Engineer: The target is a DUF2283 domain-containing protein from Pseudomonadota: MKTTYYPEDDILEIHLNDKPVAREVSYGWNLNVSYAADGGIREIVILEARESGLYPIATATERQAA

The starting binder is a nanobody, numbered sequentially: QVQLQESGGGLVQAGGSLRLSCAVSGITFSLLTLYWYRQAPGKQRELVAIIFLLGNTMYADSAKGRFTISRDNTKNTVYLQMDNLKPEDTAVYYCNARSSGDNYWGQGTQVTVSS

The predicted pose of the binder on its target:
């Protein structure tokens, strides 16, 4: 999985795999998701990612006992 | 070598139409998300339109209803049909292609709309 942020145009790409695209769905004005034939997500493209609060990405792992 | 070459720019009167083309070579075209950008003198480059792998499209507000992005995978070419052109559309128009974090730009084609 590779995440690429393009700061000039505020676009975030989340690329999961290189399987052939079988279907894509646009959600609203700023989100496109492509899917492989097995139904798995292939890539997500997000416009205005910082403006929408989706970038920067913060990750957290459930805290383990020290 | 990945190459993007725009064509179809020129001088047109307001209310007129132009069709831009961008021929792509050196990469598998069907795997690309394709973009048109424009940059007017003294302004930041701005997104005009996007076309995704299976033909879903998105447009900037300034382009909606007047511009149409399309792709022909058999010709490895992305197009921008520009109708009802206005002097404010005067800019250098750039083709852009993206795949898996790679980012490729053309040299740009000048569009000039006279009043």
């Amino acid at each position: 999985m590779k995440t690429t942020y393009y700061p000039e145009d505020d676009i975030l790409e989340i690329h999961l795999n290189d399987k052939p695209v079988a279907r894509e769905v646009s959600y609203g004005w700023n989100l496109n998701v492509s899917y492989a034939a097995d139904g798995g997500i292939r890539e997500i493209v997000i416009l205005e990612a910082r403006e929408s609060g989706l970038y920067p990405i913060a990750t957290a792992t459930e805290r383990q006992a020290a | 070598q990945v190459q993007l070459q725009e064509s179809g720019g020129g001088l047109v009167q307001a209310g007129g139409s132009l069709r831009l083309s961008c021929a792509v070579s050196g990469i598998t075209f069907s795997l690309l998300t394709l973009y048109w950008y424009r940059q007017a003198p003294g302004k930041q480059r701005e997104l005009v339109a996007i076309i995704f792998l299976l033909g879903n499209t998105m447009y900037a507000d300034s382009a909606k209803g007047r511009f149409t992005i399309s792709r022909d995978n058999t010709k490895n070419t992305v197009y921008l049909q520009m109708d009802n052109l206005k002097p404010e559309d005067t800019a250098v128009y750039y083709c852009n292609a993206r795949s898996s974090g790679d980012n490729y730009w053309g040299q740009g084609t000048q569009v000039t709309v006279s009043s």

Analyst: Every structure and outcome here is computed by a prediction model, and no binding has been measured.

Engineer: What do the binder mutations R98->K and S100->R do in CDR3?

Analyst: Predicted affinity rises. K98 keeps the packing on target Y6 and the salt bridge to D9, and now also packs against D9. R100 gives up a backbone hydrogen bond to target K2, retains H15, and replaces a hydrogen bond to D18 with a salt bridge. Pairing with these acidic residues plausibly helps, though neither mutation is isolated. This becomes the incumbent.

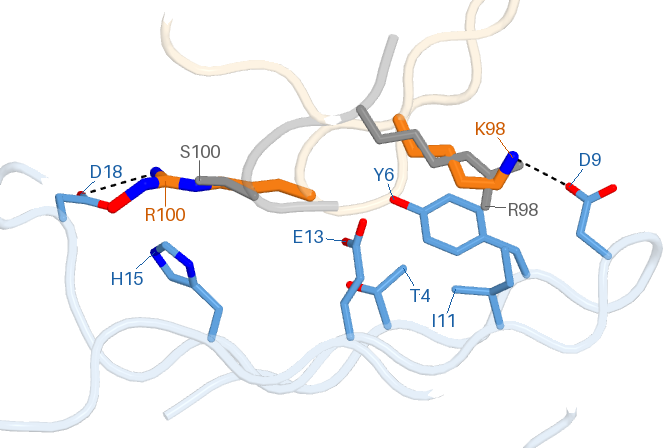
S100->R and R98->K near target Y6, D9, H15 and D18, with old side chains gray, new ones orange and target residues blue. Here and below, any dashes link polar atoms that lie close in one sampled model; a bond that most other predictions lack is treated as absent in the text.

Engineer: What about L31->P and Y35->R in CDR1, with S99->D?

Analyst: The calculation strongly disfavors them. R35 still packs on target I11 and gains a salt bridge to E13, but binder R45 loses its bridges to E8 and D9. Positions 31 and 99 only graze the target, before and after. A new ion pair may be poor compensation for an aromatic ring beside hydrophobic I11, or proline may distort the loop.

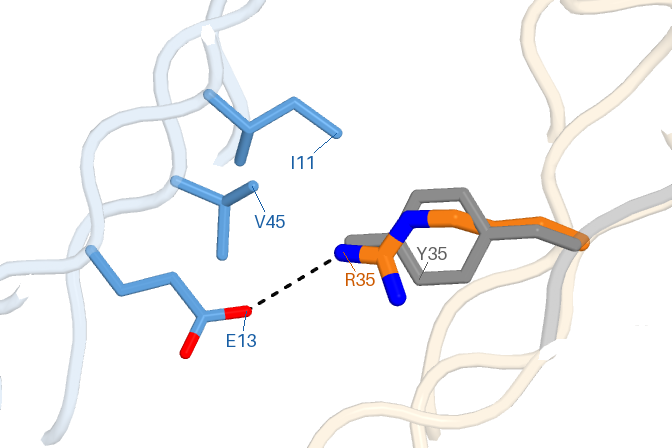
Y35->R with target I11, E13 and V45.

Engineer: And F52->S in CDR2, with S99->M and D102->M?

Analyst: That candidate comes out far behind in the prediction, with no reliable binding pose. In the incumbent, F52 rests on target N32 and V45, while the other two barely reach Y6. Losing the large ring is the likeliest cause.

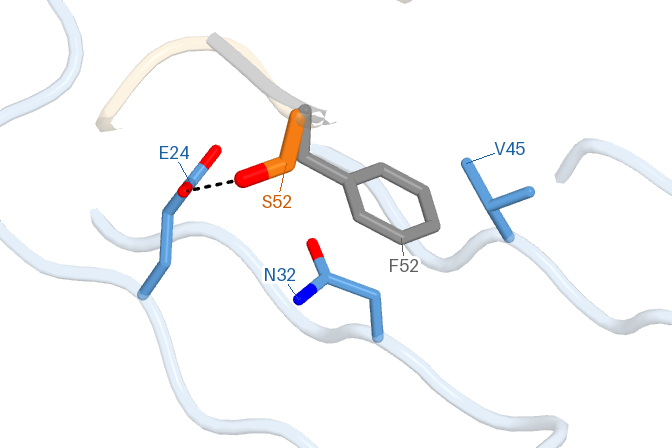
F52->S with target E24, N32 and V45.

Engineer: How do I50->H, N56->L and K98->R fare?

Analyst: Predicted affinity falls sharply. H50 still meets target L47, and R98 keeps the D9 salt bridge. In CDR2, L56 packs along target E24 to S26 but loses asparagine's hydrogen bonds to S26 and N32 and its backbone bond to E24. Binder G55 loses its E24 bond too, suggesting that this strand needs polar pairing as well as packing.

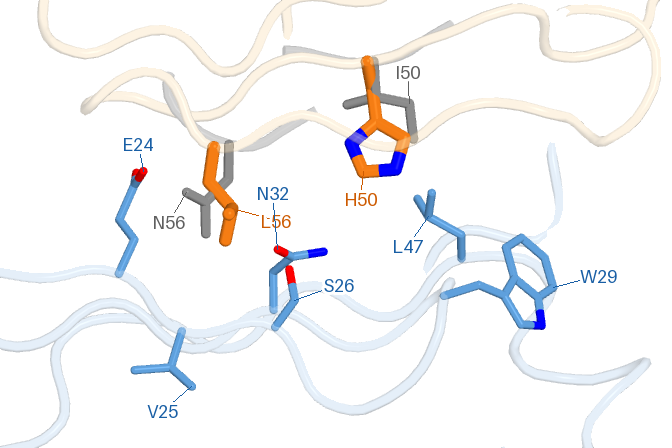
N56->L and I50->H with target E24, S26, N32 and L47.

Engineer: What happens with L53->E in CDR2 and N103->S in CDR3?

Analyst: The predicted effect is negative. E53 keeps leucine's contacts with target V21 and E24 and bridges to R42, but sits near the like-charged E43. S103 still packs on target Y6. Binder G55 loses its backbone bond to E24, which may help offset the new salt bridge.

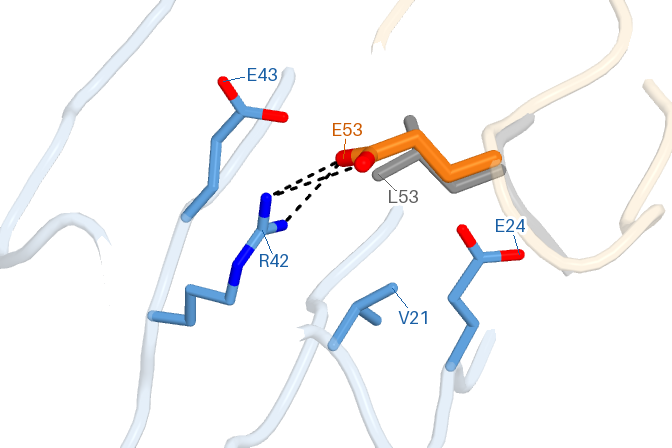
L53->E with target V21, E24, R42 and E43.

Engineer: And L54->I with D102->G?

Analyst: The calculation favors this pair, making it the incumbent. I54 preserves the backbone bond to target E24 and the packing on V21, R23 and E24, and adds A22. A beta-branched side chain may suit this strand contact. Position 102 only brushes target Y6 either way, but could also contribute.

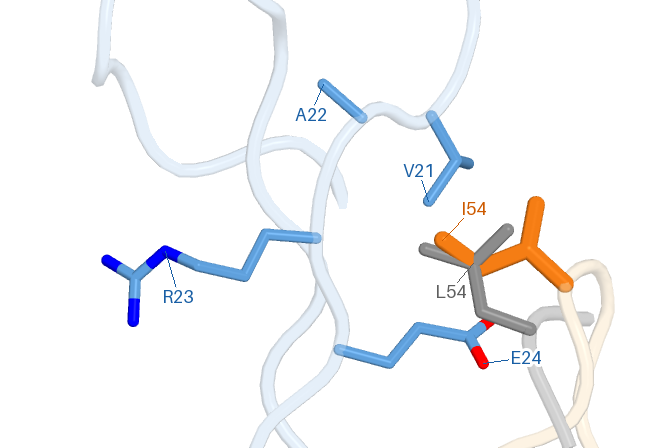
L54->I with target V21, A22, R23 and E24.

Engineer: On that background, what do L31->D, L53->E and N103->S give?

Analyst: Predicted affinity is essentially unchanged, so the incumbent stays. E53 gains the bridge to target R42 but slips off V21, while binder K98 and R100 lose packing on D9 and H15, respectively. S103 stays on Y6, and binder position 31 has no stable contact. Gains and losses may cancel.

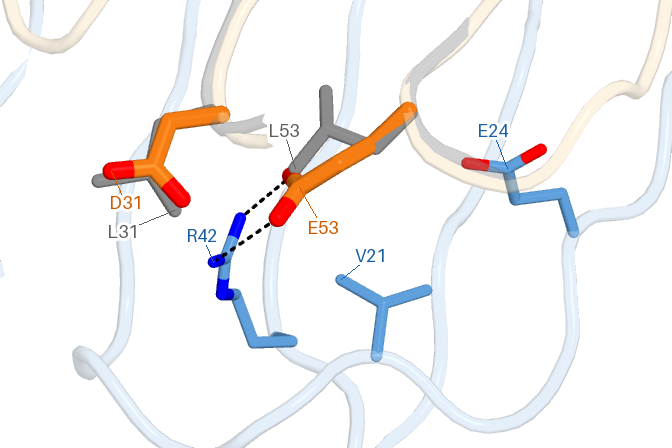
L53->E and L31->D with target V21, E24 and R42.

Engineer: What about Y35->L, L53->F and R100->H?

Analyst: Predicted affinity is much lower, and the complex has no dependable pose. The mutations remove the ring on target I11, add bulk beside V21, and take away the arginine paired with D18. Any of these could be responsible.

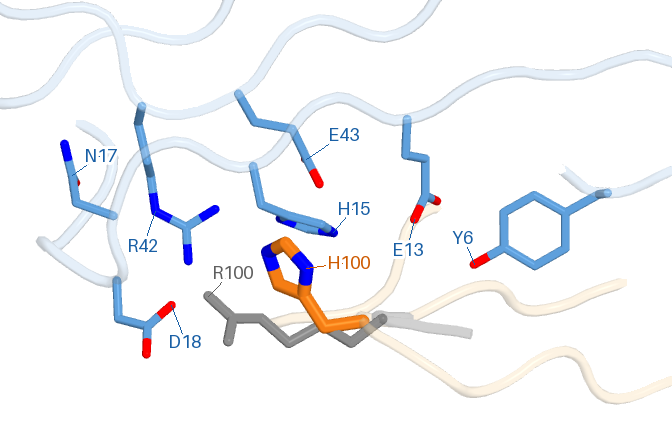
R100->H, laid onto the earlier design's pose, near target H15, D18 and R42.

Engineer: Suppose L53->E and N103->S come with L32->A in CDR1?

Analyst: This candidate comes out ahead in the prediction and becomes the incumbent. E53 bridges to target R42 while keeping V21, and S103 stays on Y6. Binder Y37 gains a hydrogen bond to D9 and W105 one to E8, while K98 shifts its packing from D9 to I11. Binder R45 loses its salt bridges. Binder position 32 has no steady contact as either residue, so any effect is probably indirect. The value of E53 and S103 seems to depend on their surroundings.

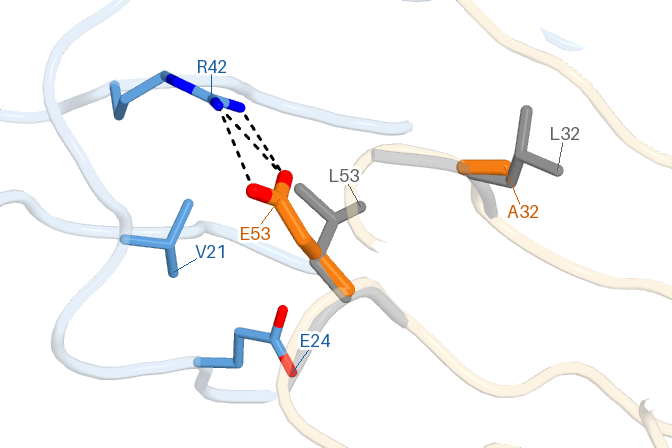
L53->E and L32->A with target V21, E24 and R42.

Engineer: How about L31->Y and N56->S?

Analyst: The calculation disfavors them. S56 reproduces asparagine's contacts with target E24, S26 and N32, and binder position 31 still has no consistent partner. The contacts don't explain this loss.

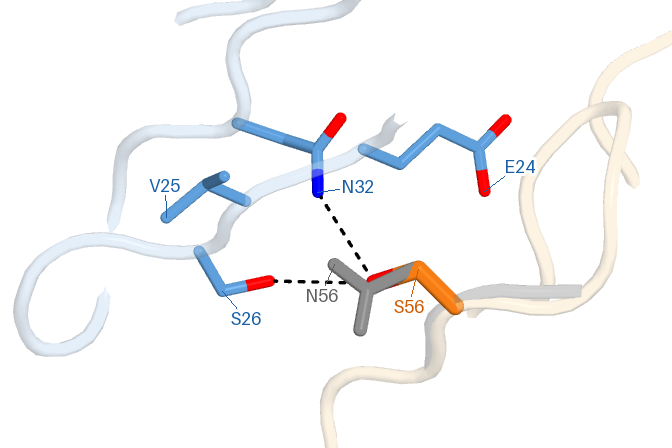
N56->S with target E24, V25, S26 and N32.

Engineer: What do G101->L and G102->D do in CDR3?

Analyst: Predicted affinity falls. L101 packs on target T4, which glycine only grazed, and D102 remains marginal at Y6. Binder E53 now lies close to target E43. That repulsion, or lost loop flexibility, may outweigh the added packing.

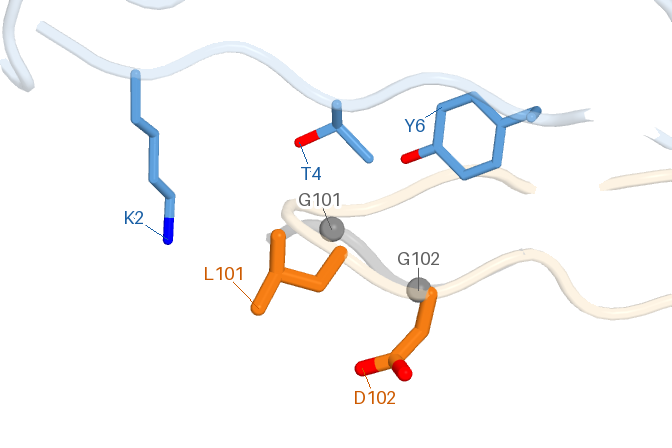
G101->L and G102->D with target K2, T4 and Y6.

Engineer: And F52->I with K98->N?

Analyst: The predicted effect is strongly negative, and no credible pose emerges. Isoleucine lacks the ring that covered target N32 and V45. Asparagine cannot form lysine's salt bridge to D9 and offers less to pack on Y6 and I11. Either loss could matter.

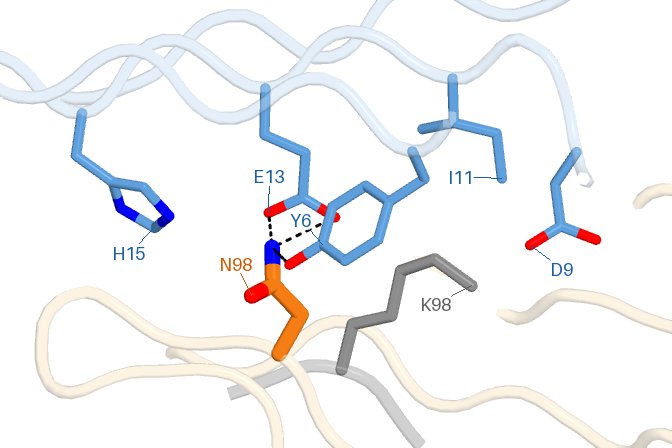
K98->N with target Y6, D9, I11 and E13.

Engineer: What about F52->Y, G55->N and S103->T?

Analyst: They come out far behind in the prediction, with the pose unresolved. Tyrosine adds a hydroxyl to the ring that lay on target N32 and V45, asparagine adds a side chain where glycine bonded to E24, and threonine adds a methyl near Y6. Crowding in CDR2 is one possible cause.

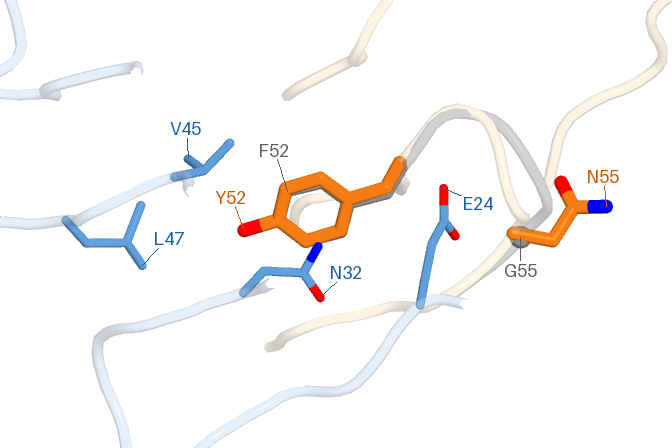
F52->Y and G55->N, laid onto the earlier design's pose, with target E24, N32 and V45.

Engineer: And F52->Y alongside K98->G and R100->K?

Analyst: Predicted affinity drops steeply, again without a trustworthy pose. R100 has no steady contact in the incumbent, but glycine at 98 removes the side chain that met target Y6, D9 and I11. The tyrosine therefore cannot be blamed alone.

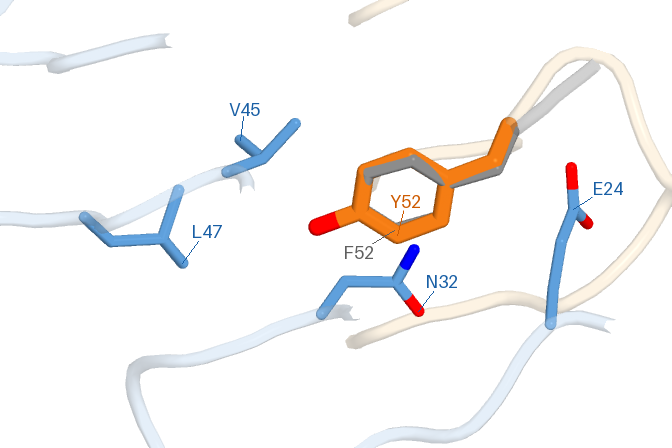
F52->Y, laid onto the earlier design's pose, with target N32, V45 and L47.

Engineer: What follows from G55->V and G102->A?

Analyst: The calculation heavily disfavors the pair. V55 keeps the backbone bond to target E24, but binder E53 leaves V21 and nears E43, and I54 loses A22 and R23. A102 still scarcely touches Y6. Glycine at 55 may permit a backbone shape that positions its neighbors.

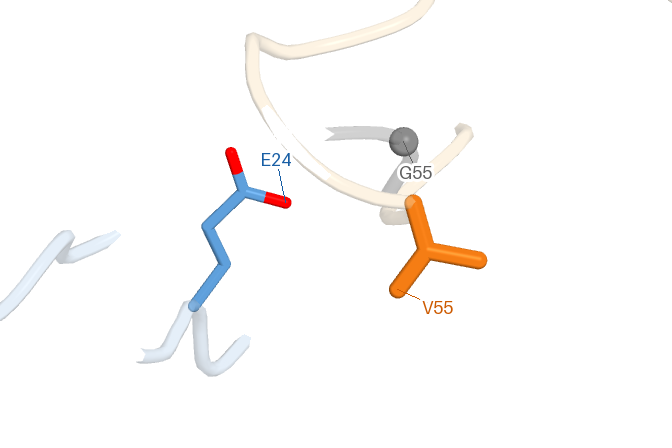
G55->V with target E24.

Engineer: How do L31->V, G55->S and G101->Q compare?

Analyst: Predicted affinity is lower. S55 retains the bond to target E24, while binder V31 and Q101 have no lasting contacts. R100 regains target H15 and D18, but K98 loses I11. The result fits a preference for the glycines, though the contacts give no clear cause.

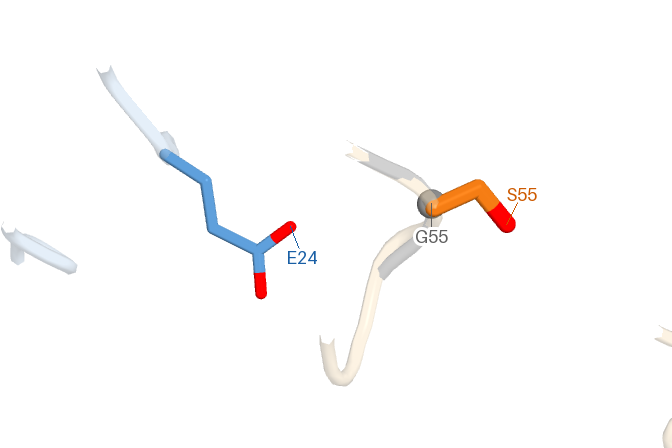
G55->S with target E24.

Engineer: What about I50->S and F52->W?

Analyst: The predicted effect is large and negative, with no convincing pose. Serine removes the hydrophobic side chain on target L47, and tryptophan may be too bulky for the site at N32 and V45.

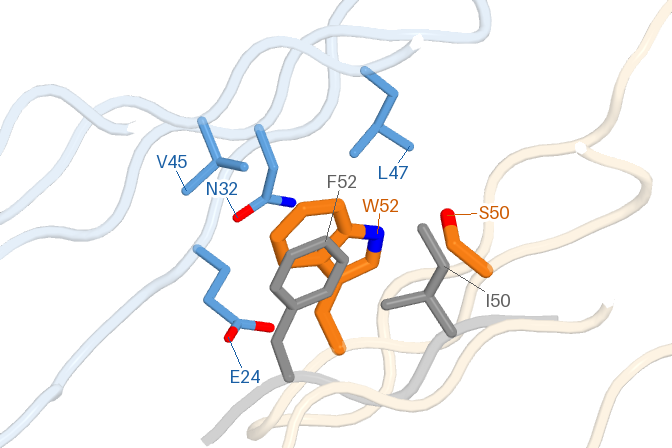
F52->W and I50->S with target N32, V45 and L47.

Engineer: Which design is best overall?

Analyst: The incumbent carrying L32->A, L53->E, L54->I, R98->K, S100->R, D102->G and N103->S. It has a confidently modelled interface and comes out far ahead of the start in the prediction: QVQLQESGGGLVQAGGSLRLSCAVSGITFSLATLYWYRQAPGKQRELVAIIFEIGNTMYADSAKGRFTISRDNTKNTVYLQMDNLKPEDTAVYYCNAKSRGGSYWGQGTQVTVSS

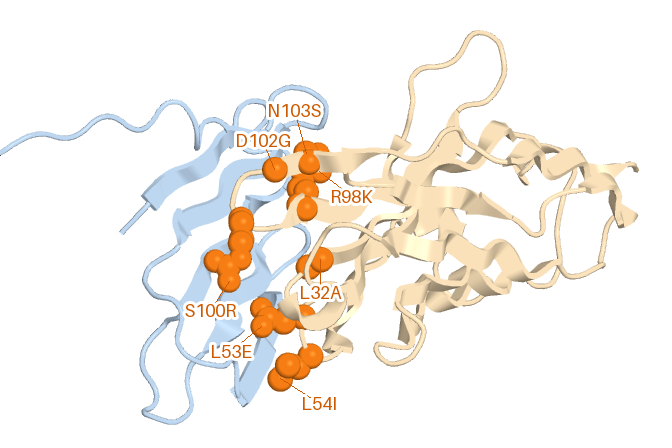
The final complex, with the target pale blue, the binder pale orange and side chains that differ from the start as orange spheres.

Engineer: What does this target want from a binder?

Analyst: The predictions favor a CDR2 whose residues 53 to 56 make backbone hydrogen bonds to target E24. That stretch has isoleucine at 54 packing along V21 to E24, glycine at 55, and asparagine at 56 bonding to S26 and N32. Glutamate at 53 can pair with target R42, but risks repulsion from E43.

They also favor hydrophobic cover: binder F52 on N32 and V45, I50 on L47, Y35 on I11, and M58 on the target's W29 region. At the acidic loop, they favor K98 bridging to target D9 while packing on Y6 and I11, supported by hydrogen bonds from binder Y37 to D9 and W105 to E8.

The changes to avoid are replacing F52, even with another aromatic, adding side chains at G55 or G101, removing the positive charge at 98, and substituting Y35, I50 or N56. Every such candidate is disfavored by the calculation, although each carries other mutations, so these remain inferences about individual positions.